# Designing a minibinder for the helical face of a DUF4180 protein

The surface this binder covers is a mostly helical patch on a DUF4180 domain-containing protein from Burkholderiaceae. Hydrophobic side chains run through its middle, with arginines, a lysine and an aspartate around the edge.

Target sequence: MDYRLTLIGSHRVLIQSECASPVKQEHDALDLIMLARRHRADYLVVRAQSLHHEFYRLDSGFAGAFLQKLMNYGIRIAVVGNIDEWLARSNAFREFVLESNSGKSVWFIATEQDLMSKLSA

Starting binder, 88 residues: SLRESLERIARSAEGPGSPFADRITDALSEHPGVSPEEAADTVRVALEMVREGPDEEAYEDAAYLLRKLLDSVPDDGRDAVLELIASQ

The predicted pose of the binder on its target:
Amino acid sequence: MDYRLTLIGSHRVLIQSECASPVKQEHDALDLIMLARRHRADYLVVRAQSLHHEFYRLDSGFAGAFLQKLMNYGIRIAVVGNIDEWLARSNAFREFVLESNSGKSVWFIATEQDLMSKLSA
Amino acid sequence: SLRESLERIARSAEGPGSPFADRITDALSEHPGVSPEEAADTVRVALEMVREGPDEEAYEDAAYLLRKLLDSVPDDGRDAVLELIASQ
């Protein structure tokens, strides 16, 4: 199974496994929405390294399309892992991450432990 | 049209365990290419998309899921699902 359902605090969270297939295209969001809705999950957790590199280039349109599709159906997402390389390469991406993290629909979080702490609070 | 059928079904659906999901499960019970539970879940989620999503985009999203489901079943199962959707 590429994703596992986990209960964290009051949330039903669908967590990507270490062996899961990468997210390669923006329309892969539909498959993830299906899986999340099947399990009644309100949060999706993906590893930063599983996202296609175009996600981190905002002018590619990948992140915008992928994330908007999730938000259309009420699926919140946390991207877990080290993204320092991408933050260093793009002021636009850095600003996007800061803005996202100030909200509740899209989070960029360094470790699973930080994620667990954030969702348990 | 498929859009009109989905819209009627979405308005009549009342959540988990709907009679429509049960009929999908029954229709696919003789066609083991996909689990009946998984098929019923796919139809339910497609209807939720039509109800909750943005206008025209939601119908395309629902159609994507239903097309994937139909591609995963034998022709006999596919016809049964299409007939059930159309009959709503």

The binder's helix 3 lies across the target's I33, M34, R37 and R38, the following loop passes the target's N72 and Y73, and helix 4 covers the target's L30, D31 and K69. Every structure and effect on binding here is a computational prediction, not a measurement. Each mutant is compared with the parent sequence, meaning the best design so far, and all swaps are in the binder.

## Around the target's R37 and D31

The first mutant combines E52->D and K68->E. In the parent sequence, E52 forms a salt bridge with the target's R37, and K68 forms one with the target's D31. The modelled interface deteriorates. D52 makes no lasting contact, E68 puts a negative charge beside D31, and the binder's P54 and E57 lose the target's N72. A shorter reach and charge repulsion are both plausible causes.

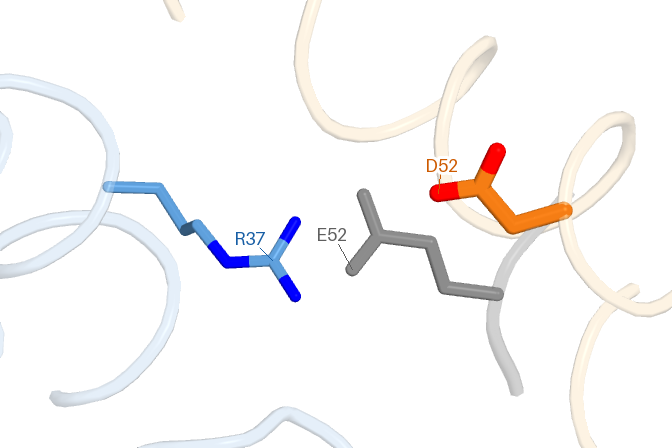
E52->D and the target's R37, with the old side chain gray, the new one orange and target residues blue. Each close-up shows one of several predicted models, with close polar atoms joined by dashes; the text goes by what most predictions agree on, which may be fewer bonds.

Pairing E52->K with K68->E reverses the charge at both of those salt bridges. This mutant ranks far lower. K52 only grazes the target's N72, E68 again sits by D31, and the binder's D41 loses the target's R38. Since both mutants share E68, the heavier penalty suggests that lysine suits the neighbourhood of R37 even less than aspartate does.

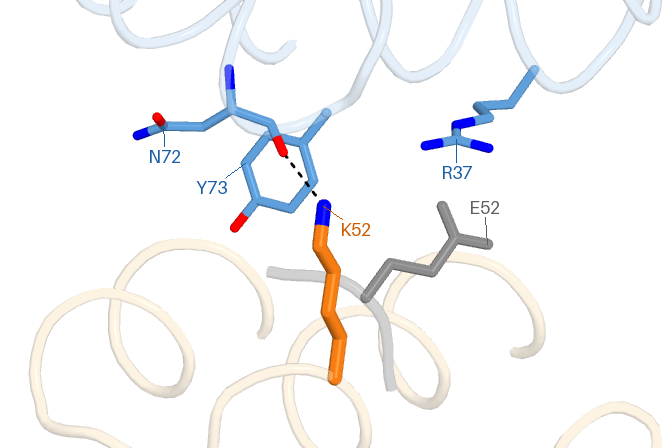
E52->K with the target's R37, N72 and Y73.

V45->N changes a helix 3 valine that rests against the target's M34 and R37. It underperforms badly in silico. N45 keeps M34 but not R37, and the binder's D41 and M49 lose packing against the target's R38 and I33. A polar amide is probably a poor substitute for a compact hydrophobic group in the middle of the patch.

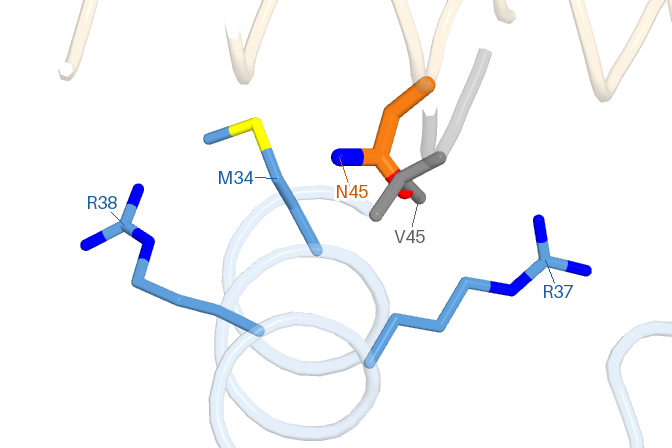
V45->N with the target's M34, R37 and R38.

Y64->H replaces a helix 4 tyrosine that touches the target's L30 and D31 and hydrogen bonds to D31. The modelled interface improves, and this becomes the parent sequence. H64 retains only L30, while the binder's E57 loses its hydrogen bond to the target's N72. The contacts do not explain the gain, though a smaller ring may fit this edge more easily.

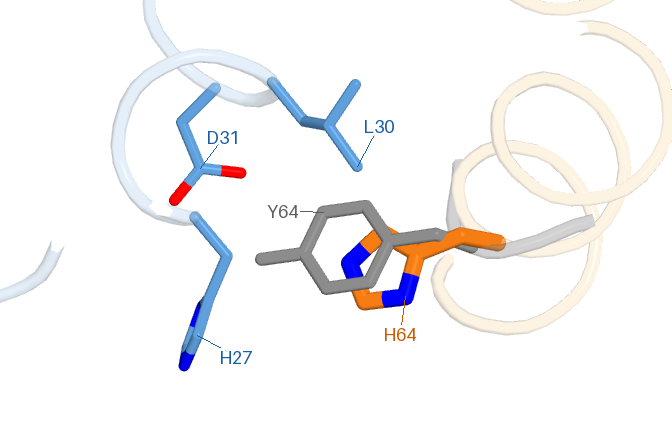
Y64->H with the target's H27, L30 and D31.

## The loop by N72 and the binder's outer positions

E52->L comes with G53->A, altering the salt bridge partner of the target's R37 and a loop glycine that brushes the target's N72 and Y73. The pair ranks far below the parent sequence. L52 leans on Y73, A53 has no consistent contact, and the binder's P54 leaves N72. Losing the R37 bridge fits the other results at position 52, but the alanine may also strain the loop.

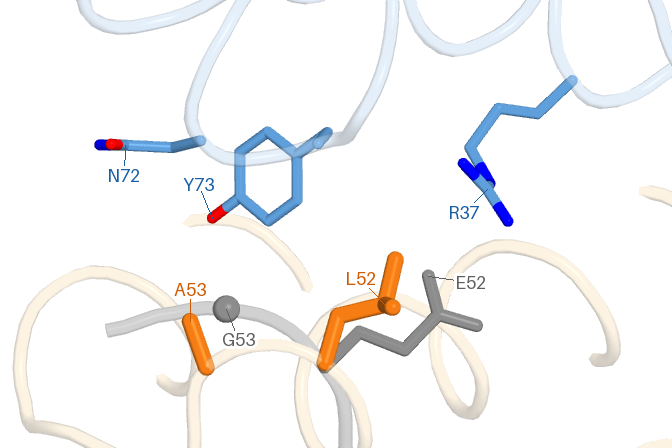
E52->L and G53->A with the target's R37, N72 and Y73.

P19->A and E83->D, in helices 2 and 5, change residues with no regular hold on the target. The mutant underperforms in silico. Neither replacement engages the target, yet the binder's M49 and P54 lose the target's I33 and N72, while its E38 gains the target's R38. Any effect is presumably indirect, through the binder's fold.

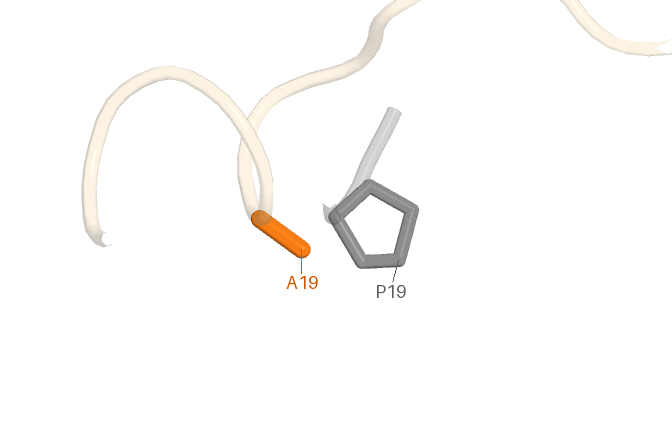
P19->A, with the old binder laid onto the new pose and no target residue near enough to draw.

## The helices over M34, R37 and L30

P54->L and L65->R replace the proline touching the target's N72 and the leucine lying on the target's M34. The modelled interface deteriorates sharply. No reliable binding arrangement emerges, so new contacts cannot be read. Arginine would bring charge onto a hydrophobic spot, and removing proline could loosen the loop.

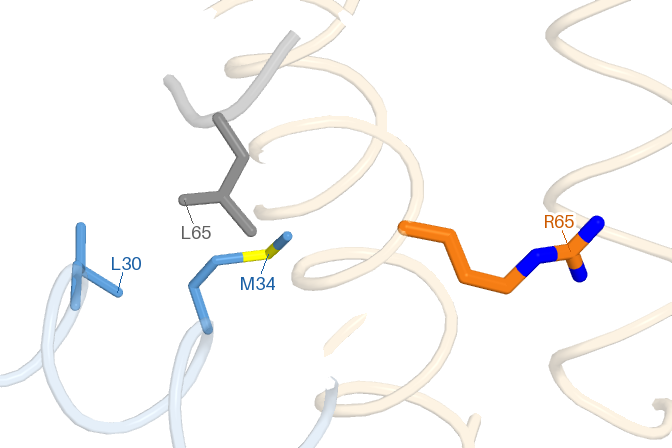
L65->R laid onto the earlier design's pose, with the target's L30 and M34.

Another mutant joins L65->R to R44->W. Besides the leucine on M34, this changes an arginine that hydrogen bonds to the backbone of the target's R37 and sits near the similarly charged R40. It ranks far lower, again without a trustworthy placement. The shared R65 is the natural suspect, although it is never tried alone.

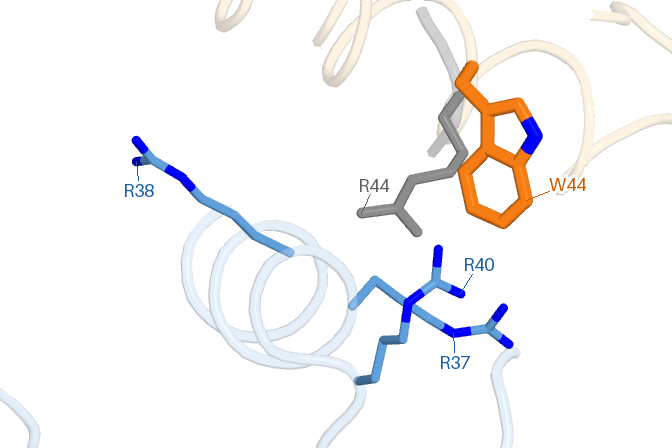
R44->W laid onto the earlier design's pose, with the target's R37, R38 and R40.

L65->I changes only the branching of that side chain on the target's M34. In silico it underperforms by a wide margin. I65 still touches M34, and the binder's R44 gains a hydrogen bond to the backbone of the target's R38, so the contacts offer no explanation. Isoleucine branches next to the backbone and is less comfortable in helices, which suggests that shape matters here as well as hydrophobicity.

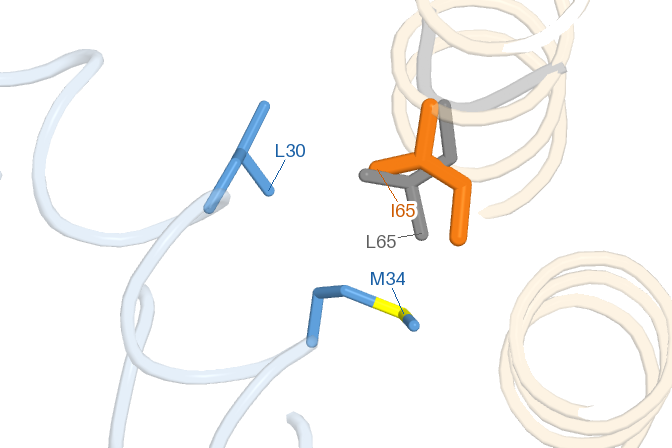
L65->I with the target's L30 and M34.

E48->W and D61->T replace two acids. E48 pairs with the target's R37, while D61 nestles among the target's L30, K69 and Y73, with a salt bridge to K69 and a hydrogen bond to Y73. The mutant ranks much lower, and its position on the target is uncertain. Removing charge partners from both helices is a likely cause, but the blame cannot be divided.

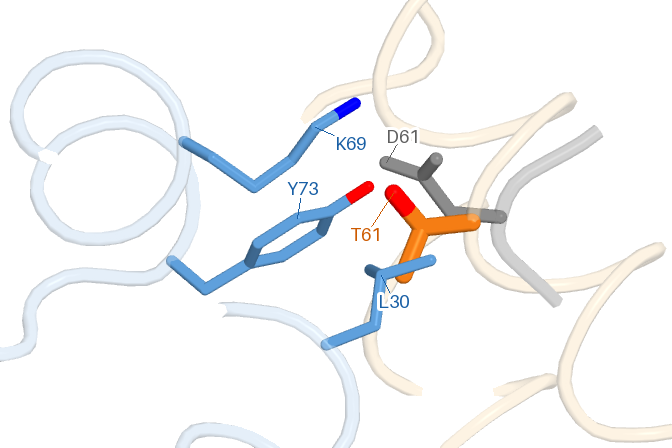
D61->T laid onto the earlier design's pose, with the target's L30, K69 and Y73.

## The loops and the flanks of helix 3

G53->H puts a ring on the loop glycine that skims the target's N72 and Y73. The modelled interface deteriorates. H53 hydrogen bonds to the N72 backbone and rests on Y73, and the binder's E38 and T42 pick up the target's R38 and M34. However, the binder's R44, M49 and P54 lose their contacts with the target's R37, I33 and N72, respectively. The new contacts seem to cost a shift in how the binder sits.

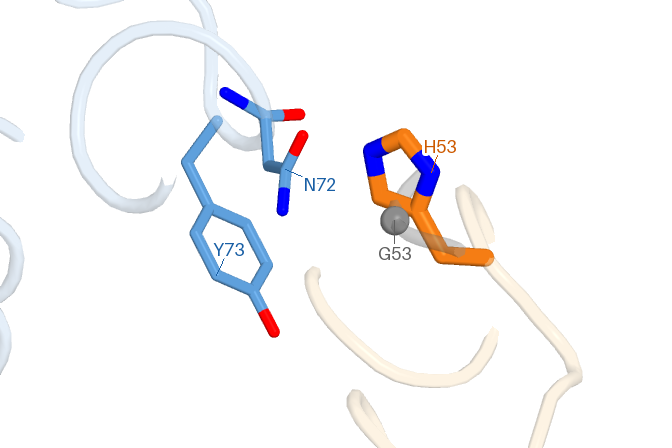
G53->H with the target's N72 and Y73.

P32->L alters a loop proline that does not normally meet the target. It ranks far lower. L32 stays off the target too, and no contact change accounts for the drop. Proline restricts the backbone, so it may help position the binder's helices.

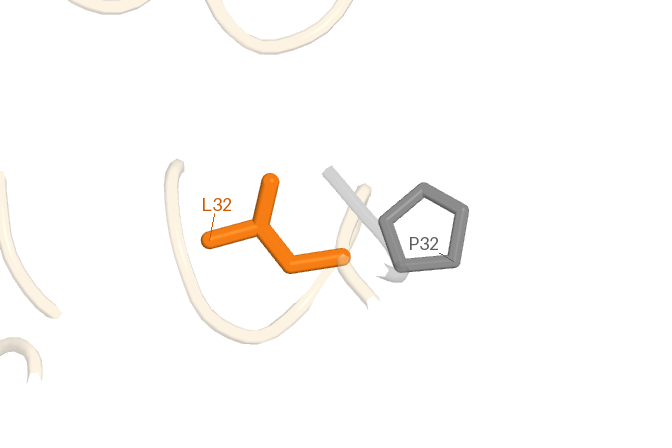
P32->L, with no target residue near enough to draw.

S12->D and T42->Y change a loop serine off the interface and a threonine just within reach of the target's M34. This mutant underperforms in silico. D12 makes no stable contact and Y42 settles against M34, while the binder's R44 loses its hydrogen bond to the target's R37 backbone. The large ring may nudge helix 3, though D12 could also contribute.

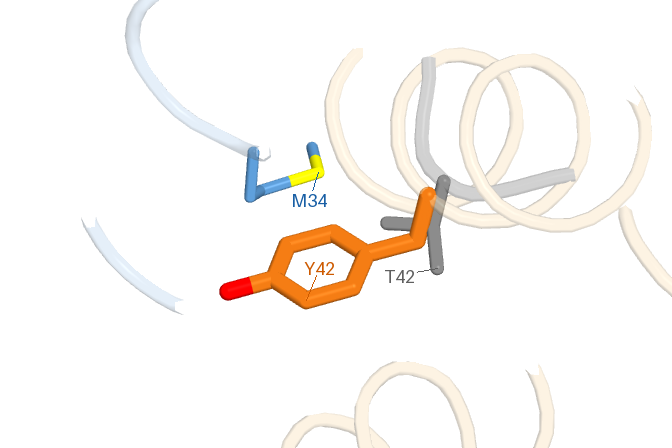
T42->Y with the target's M34.

G53->H returns, now with L47->F. The glycine lightly touches the target's N72 and Y73, and the helix 3 leucine has no regular target contact. Together they outperform the parent sequence in silico, and both are carried forward alongside H64. H53 again engages the N72 backbone and Y73, and M49 and P54 again lose I33 and N72, but R44 keeps its hydrogen bond to the target's R37.

Since G53->H alone ranks lower, F47 makes the difference in this background, despite staying off the target. It may adjust the binder's internal packing so that helix 3 stays seated. Whether it would help without H53 is untested.

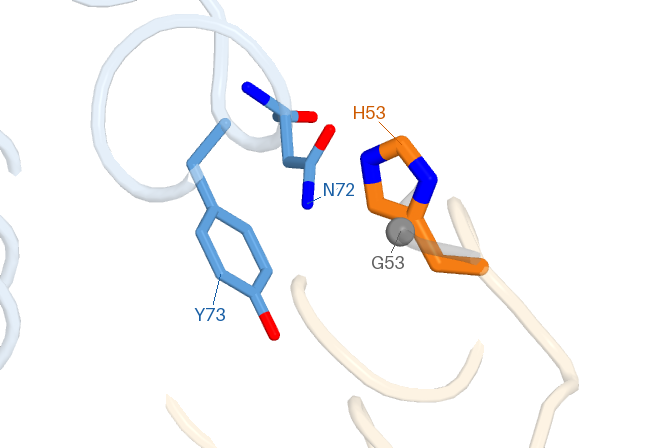
G53->H with the target's N72 and Y73.

## Around the target's Y73 and D31

M49->F replaces a methionine that now lies against only the target's Y73. The modelled interface deteriorates markedly. F49 reaches both I33 and Y73, but the binder's R44 loses its hydrogen bond to the target's R37 and moves away from R40. A rigid ring may wedge helix 3 out of place where a slimmer side chain fits.

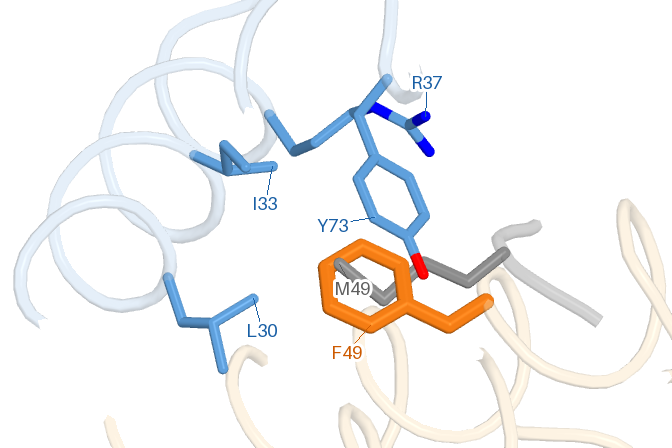
M49->F with the target's L30, I33, R37 and Y73.

E37->D and A58->V change residues in marginal contact with the target's R38 and Y73, respectively. The mutant ranks lower. D37 remains marginal, V58 presses on Y73, and the binder's E48 gains a salt bridge to the target's R40. Meanwhile R44 and H53 lose their hydrogen bonds to the target's backbone, and D61 no longer packs against the target's K69. Crowding near Y73 is one possible cause.

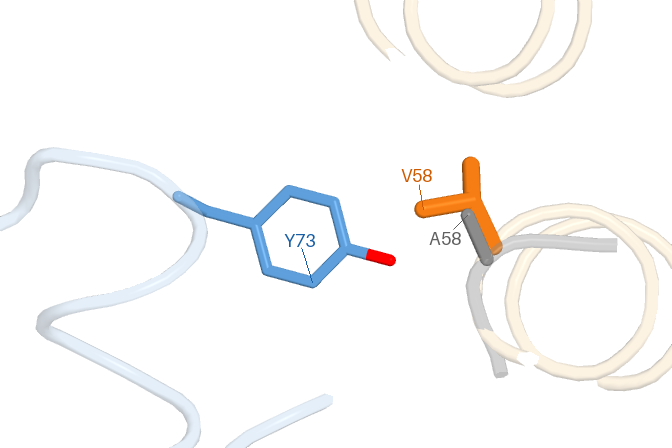
A58->V with the target's Y73.

K68->W replaces the lysine paired with the target's D31. It underperforms heavily in silico. W68 finds no lasting contact, so the salt bridge goes with nothing in return. Together with the K68->E mutants, this suggests that D31 needs a positive partner.

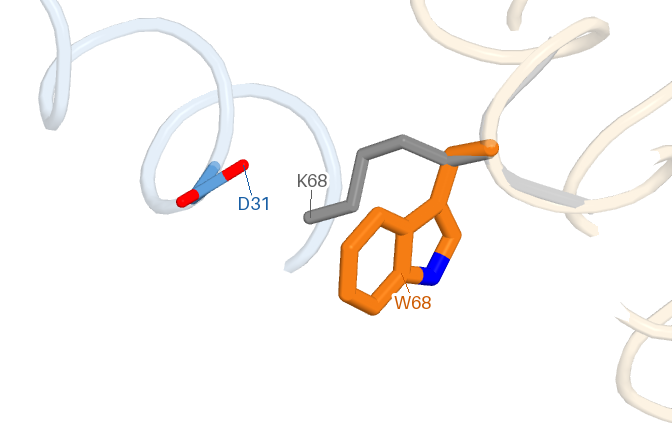
K68->W with the target's D31.

R44->G and M49->R change the arginine bonded to the target's R37 backbone and the methionine on the target's Y73. The result ranks far lower. G44 loses contact, while R49 touches Y73 and takes up a hydrogen bond to the N72 backbone as H53 loses its own. The binder's E52 also loses its R37 salt bridge. Glycine may weaken helix 3, and arginine may disturb a largely nonpolar site.

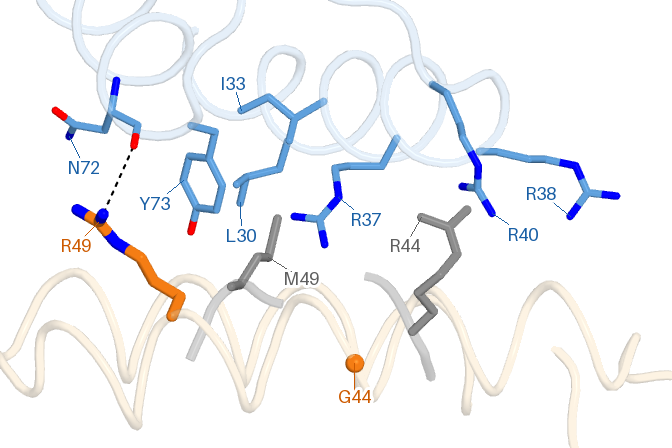
M49->R and R44->G with nearby target residues, including R37, R40, N72 and Y73.

D22->R and M49->I alter a helix 2 aspartate off the interface and the same methionine on the target's Y73. The ranking is essentially unchanged, and the parent sequence stays. R22 does not engage the target, and I49 preserves the Y73 contact, suggesting that another aliphatic side chain can serve here.

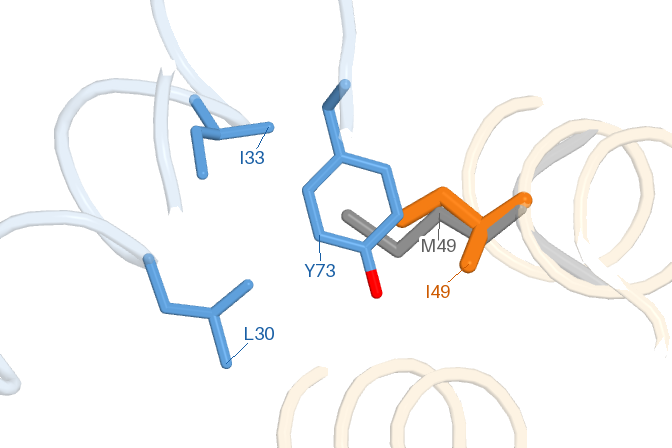
M49->I with the target's L30, I33 and Y73.

## The whole interface

The best design carries L47->F, G53->H and Y64->H. It ranks higher than the starting binder, and its interface is predicted with confidence.

Final sequence: SLRESLERIARSAEGPGSPFADRITDALSEHPGVSPEEAADTVRVAFEMVREHPDEEAYEDAAHLLRKLLDSVPDDGRDAVLELIASQ

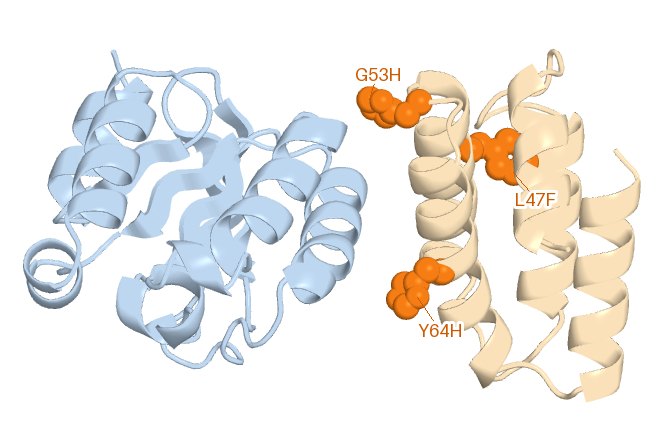
The final complex, with the target pale blue, the binder pale orange and side chains that differ from the start as orange spheres.

The predictions favor a closely fitted hydrophobic centre: valine at binder position 45 and leucine at 65 over the target's M34, with methionine or perhaps isoleucine at 49 against the target's Y73. At the edges they favor histidine at 64 by the target's L30, and histidine at 53 by N72 and Y73 when F47 accompanies it.

The preferred models surround that centre with complementary charges. The binder's D41 meets the target's R38, E48 and E52 meet R37, E57 and D61 meet K69, and K68 meets D31, while the binder's R44 holds the R37 backbone. The evidence is clearest for K68, since the acids are changed only in combinations or not at all.

The predictions argue against breaking those charge pairs, adding polar groups or bulky rings to the centre, putting isoleucine at 65, and casually replacing P32. An added contact is no guarantee of a better modelled interface, because it often comes with losses elsewhere.